# A helical minibinder against a WYL domain-containing protein

The starting design was a 67-residue minibinder that laid two helices against a WYL domain-containing protein from Sphingomonadales. All structures were computed, and effects on binding were judged on a computer rather than measured.

Target: MQQSPPDRRQTVETLSRAIAEWRMVNTTYNGEEMTLAPHQLFLRHDAMFVGAFNPGKNWRGPDDYRLSFFNLAGLGEVQIQTRGFRPLADYDGALPRPEDRSLFTLEPA

Starting binder: NILSPWLREQLQNFIDFVESLERRSGNKEDVDPDLIIAAEVLHPLLPEQVRKEIKEARARAGLGGAN

The two are predicted to dock like this:
Amino acid sequence: MQQSPPDRRQTVETLSRAIAEWRMVNTTYNGEEMTLAPHQLFLRHDAMFVGAFNPGKNWRGPDDYRLSFFNLAGLGEVQIQTRGFRPLADYDGALPRPEDRSLFTLEPA
Amino acid sequence: NILSPWLREQLQNFIDFVESLERRSGNKEDVDPDLIIAAEVLHPLLPEQVRKEIKEARARAGLGGAN
Repeated sequence: MQQSPPDRRQTVETLSRAIAEWRMVNTTYNGEEMTLAPHQLFLRHDAMFVGAFNPGKNWRGPDDYRLSFFNLAGLGEVQIQTRGFRPLADYDGALPRPEDRSLFTLEPA
Repeated sequence: NILSPWLREQLQNFIDFVESLERRSGNKEDVDPDLIIAAEVLHPLLPEQVRKEIKEARARAGLGGAN
């Protein structure tokens, strides 16, 4: 699938910077607005994904916090925020599937 | 060691990624333009992190040099 919109580079740049600096991002995913704490970029075959914590989900409690995984093809404009985040307490850089390949991940605390 | 284990892993992952793209190109496989963009974005980002860690390591050692 060829992608040529001008915001694809900005999306990858902004997510990578936010991961490196532990900063929240605002975006839409398939039209739904959200604020995310991006932890990792990875490939699943040829699709690029971001693993991010979504504090807006209805979590039962902190022990249930997990990354959600978003195909970059479904993201709208990504806007880095001044608000920061701390990596999830149990984040260790693991990828969801054995075929996934890491592109960039935050430094665990 | 000057570089953190995290940064060494990021550098190795980048090398592995670029090598996989080169293998696909050499096998005449189509390469998704988004993968090329990712390589182009990460290429300058990782040296920025290397320079940051070297600067921090020099500060911890008391050398105080600008880099």

From helix 1, the binder's W6 rested on target residues F104 to E107 and, like its Q10, hydrogen-bonded to the target backbone there. Binder F17 covered target L43 and L103, and binder R24 paired with target D46.

Helix 2 set L35, I37, V41, L42, L45 and L46 against a surface that included the target's V12, L43, L103 and F104. Its D34, E40 and E48 formed salt bridges with target R8, R9 and R17, respectively. Every mutation below was in the binder, made on the running best.

## Step 1: L42Y/E48I

L42Y/E48I ranked far worse than the start, and the model could no longer place the binder reliably. L42 had nestled against target L103 and F104, where a larger ring with a polar hydroxyl may fit poorly. Isoleucine also could not keep E48's salt bridge to target R17. This step did not separate the two effects.

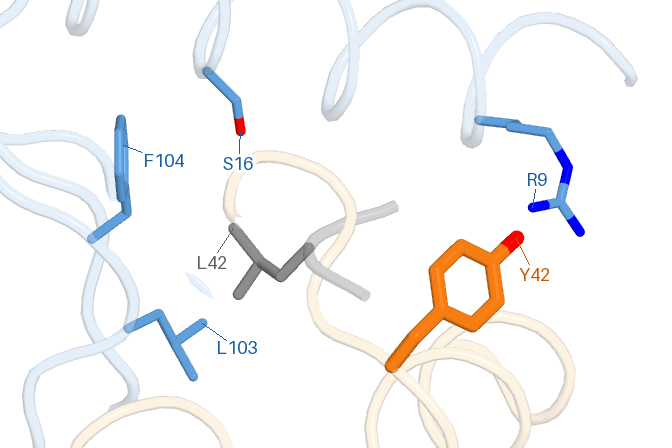
L42Y laid onto the earlier pose, with the old side chain gray, the new one orange and target R9, S16, L103 and F104 blue. Here and below, any dashes link polar atoms that lie close in one sampled model; the text counts only contacts that most of the models share.

## Step 2: D32E

D32E was computed to be strongly unfavorable, leaving the pose uncertain. D32, in a loop, had only grazed target D46. A longer side chain might bring like charges closer or disturb the start of helix 2, but so slight a contact did not explain the loss.

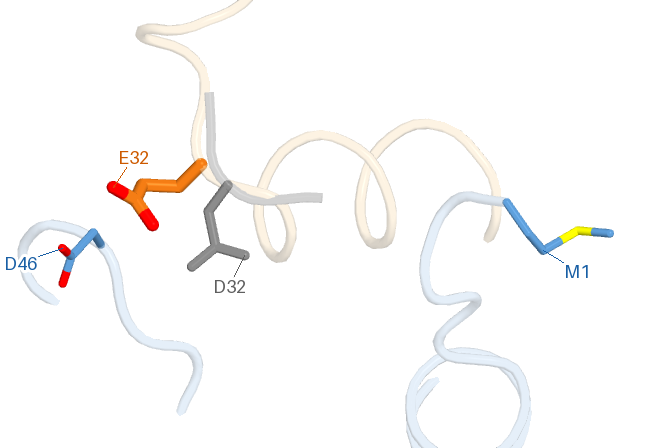
D32E with target M1 and D46.

## Step 3: G65P

With G65P the modelled interface improved, and this became the running best. Neither residue kept contact with the target. Proline may have stiffened the binder's tail, though the contacts offered no explanation.

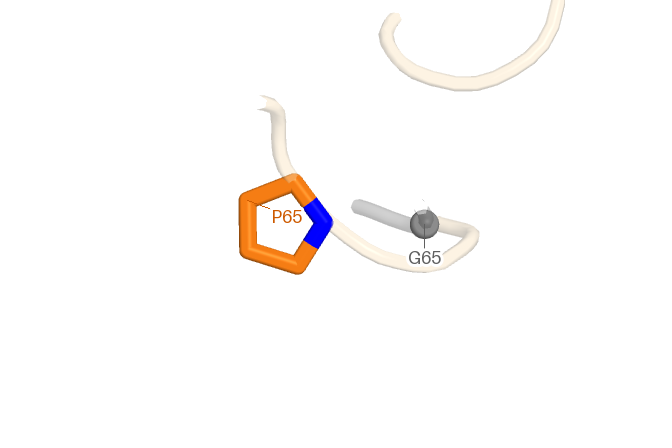
G65P, with the old binder laid onto the new pose and no target residue near enough to draw.

## Step 4: L35F/A38I/L45V

L35F/A38I/L45V ranked far worse and gave no dependable pose. L35 had lain against target L43 and D46, A38 had brushed V12 and M48, and L45 had covered S16 and F104. Adding bulk at two sites while shortening the third could have spoiled helix 2's fit, but no single mutation could be blamed.

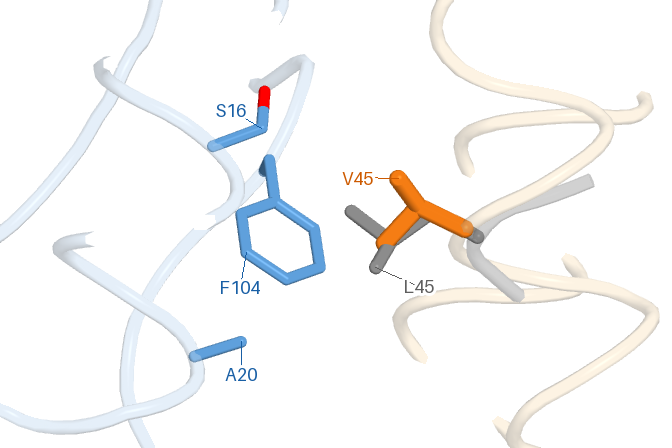
L45V with target S16, A20 and F104.

## Step 5: I37M

Predicted binding was sharply reduced by I37M. Isoleucine had leaned on target R9, whereas methionine reached R8, R9 and V12, and binder V41 also picked up R9. Meanwhile, binder W6 moved its packing from target F104 to T105 and lost its hydrogen bonds to T105. The longer side chain apparently gained local contact at the expense of helix 1's seating.

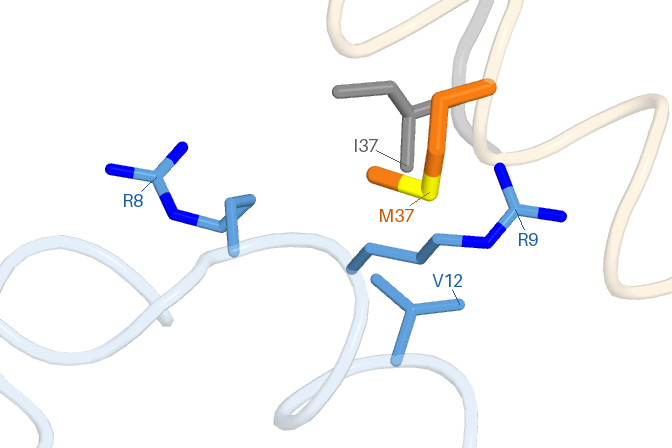
I37M with target R8, R9 and V12.

## Step 6: S20D

S20D left predicted binding essentially unchanged and was not kept. Neither serine nor aspartate at this helix 1 position engaged the target consistently.

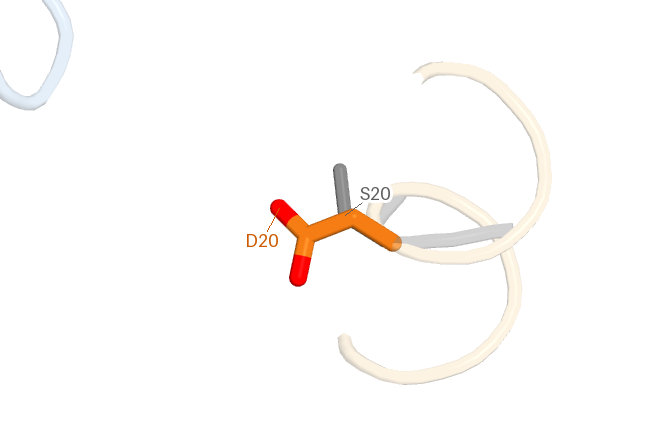
S20D, with no target residue within drawing range.

## Step 7: S20D/P44A

S20D/P44A ranked better and joined G65P in the running best. Neither position held a lasting target contact, but binder Q10 now lay against target F104, and binder I37 against R8. Since S20D alone had been neutral, the gain probably came from P44A or the pairing. Alanine restores a backbone NH and may have let helix 2 settle differently.

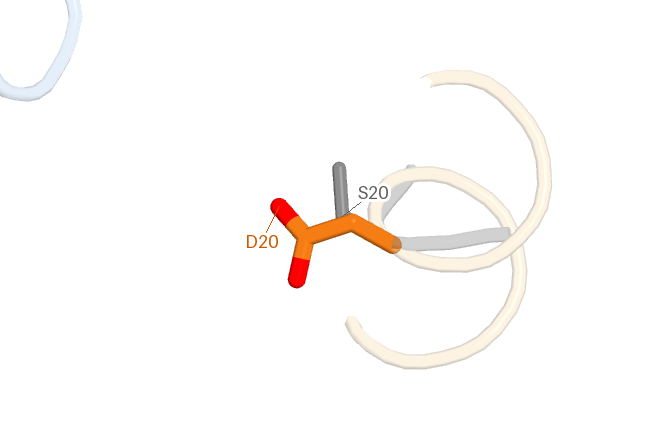
S20D, with no target residue close enough to show.

## Step 8: D30K/L45N

The modelled interface deteriorated with D30K/L45N. Position 30 stayed clear of the target, while N45 only skimmed target S16 and gave up leucine's contact with F104. Binder L35 and A38 gained target M48, but the Q10–F104, L35–L43 and I37–R8 contacts between binder and target disappeared. A polar amide is poor cover for an aromatic ring, making L45N the likelier cause, though it was not tested alone.

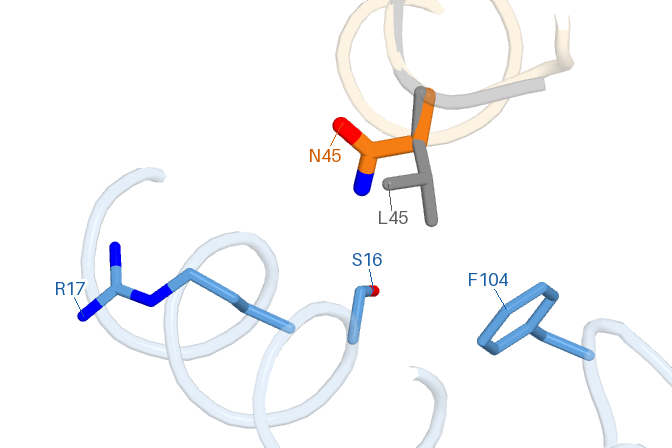
L45N with target S16, R17 and F104.

## Step 9: R58F

R58F ranked about level with the running best and was set aside. Neither side chain made a persistent target contact, and binder I37 slipped off target R8 at no evident cost.

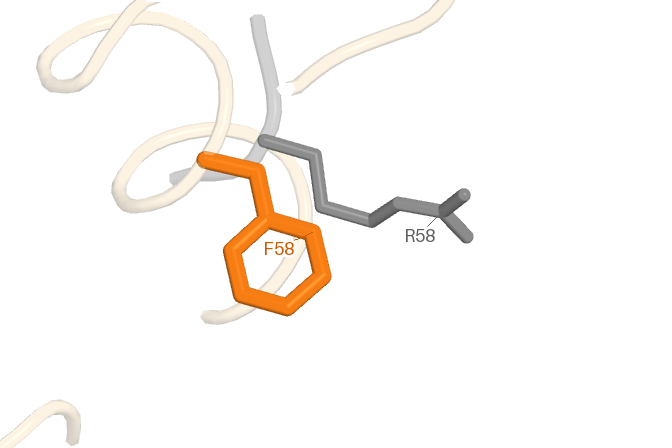
R58F, with no target residue near enough to draw.

## Step 10: E22R

E22R was computed to be neutral and was not carried forward. This helix 1 position had no regular target partner before or after, which probably explained why reversing its charge mattered so little.

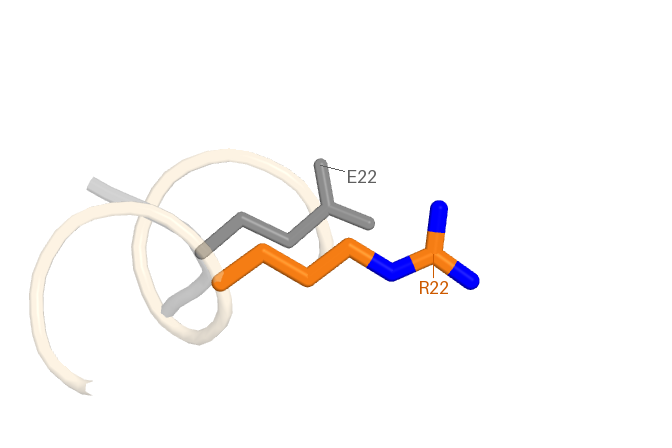
E22R, with no target residue in drawing range.

## Step 11: S4N/L35Y/V41I

S4N/L35Y/V41I greatly reduced predicted binding, and no trustworthy pose emerged. S4 had only just reached target E107, but L35 had sat against L43 and D46, and V41 against V12 and E13. Enlarging those two packed side chains may have crowded the interface, although the individual effects remained unknown.

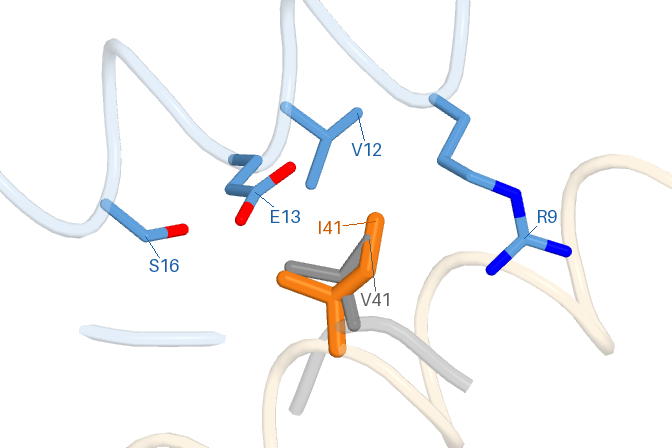
V41I with target R9, V12, E13 and S16.

## Step 12: D30K/P47K/R58F

D30K/P47K/R58F improved predicted binding, and all three entered the running best. None of these positions held on to the target, so the effect seemed indirect. Binder F17 gained target R101, binder R24 hydrogen-bonded to the backbone of target H45, and binder L35 reached M48, while I37 left R8. R58F alone had been neutral, and neither lysine was tested singly, so the credit stayed with the combination.

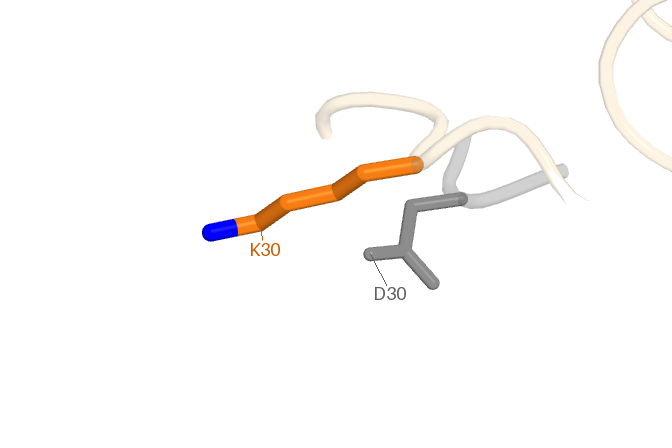
D30K, with no target residue close enough to appear.

## Step 13: Q10L/R23E/D32Y

Q10L/R23E/D32Y ranked far worse, with the binder's placement in doubt. Q10 had lain on target F104 and hydrogen-bonded to T105, bonds that a leucine side chain cannot make. R23E removed a like charge near target R101, which in principle should help, and D32Y changed the residue skirting target D46. Either Q10L or D32Y could have outweighed any such benefit.

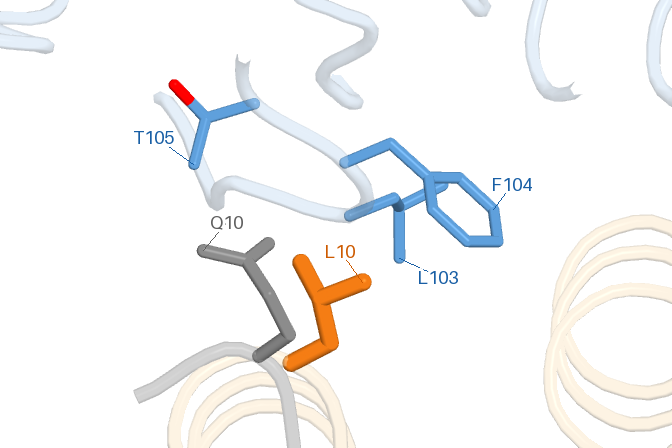
Q10L with target L103, F104 and T105.

## Step 14: F17Q/L42Y

F17Q/L42Y was computed to be highly unfavorable and yielded no reliable complex. F17 had spanned target L43, R101 and L103, and L42 had met L103 and F104. Both mutations brought polar groups to this largely hydrophobic patch. L42Y had now featured in two large losses, though never alone.

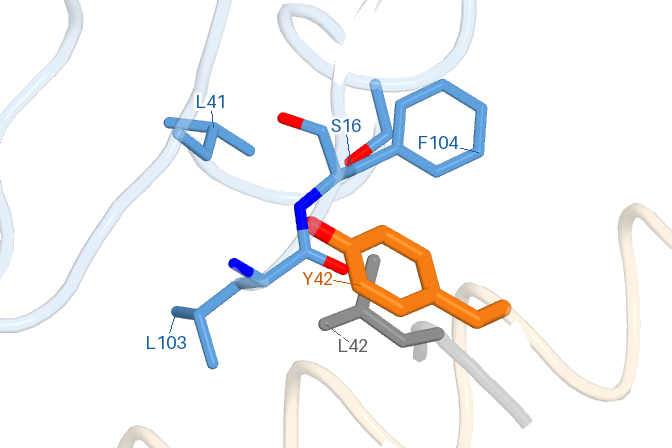
L42Y with target S16, L41, L103 and F104.

## Step 15: E48L

E48L made no appreciable difference to the ranking and was not retained. The salt bridge to target R17 vanished, and leucine found no replacement partner. That bridge therefore looked dispensable, pointing to L42Y as the main problem in step 1, although isoleucine need not behave like leucine.

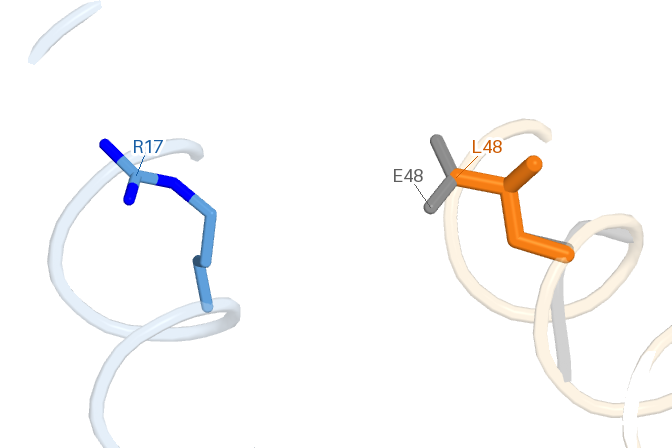
E48L with target R17.

## Step 16: F17Y/D34S/V41I

The modelled interface deteriorated severely with F17Y/D34S/V41I, and the pose could not be established. F17Y added a hydroxyl to the ring that had covered target L43, R101 and L103. D34S removed the charge paired with target R8, and V41I again added bulk beside target V12 and E13. Any of these could have contributed.

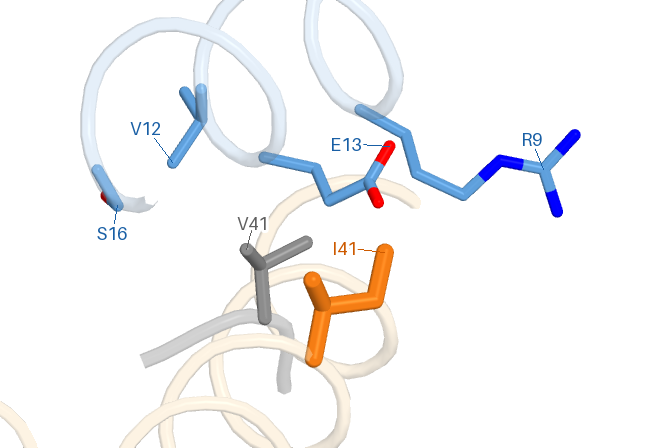
V41I beside target R9, V12, E13 and S16.

## The final design

The overall best came from step 12 and carried S20D/D30K/P44A/P47K/R58F/G65P.

Final binder: NILSPWLREQLQNFIDFVEDLERRSGNKEKVDPDLIIAAEVLHALLKEQVRKEIKEAFARAGLGPAN

It ranked far better than the start, with a confidently predicted interface. In this model binder D20 formed a salt bridge with target R101, a contact not seen when the mutation was introduced, and binder N13 hydrogen-bonded to target S102.

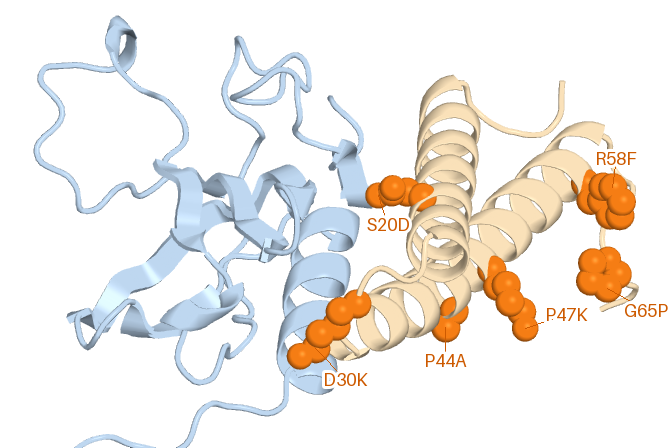
The final complex, with the target pale blue, the binder pale orange and side chains that differ from the start as orange spheres.

## What this target wants from a binder

The predictions favored nonpolar cover for target L43, L103 and F104, supplied by the binder's aromatic F17 and its leucines at 35, 42, 45 and 46. They also favored keeping binder W6 and Q10 hydrogen-bonded along the target's T105–L106 stretch, and compact side chains at binder I37, A38 and V41 against the target helix bearing R9 and V12.

Around this core, the best model paired binder acids at 20, 34 and 40 with target R101, R8 and R9, and binder R24 with target D46. None of these pairs was shown to be essential, and the bridge from binder E48 could be lost at little computed cost.

The predictions argued against methionine at binder position 37 and glutamate at 32. Designs with bulkier or more polar residues in the packed core also fared poorly, though that evidence came from combined mutations. The computed gains came from preserving the core and changing positions with no lasting target contact at the time, including two prolines in helix 2 and a glycine in the tail.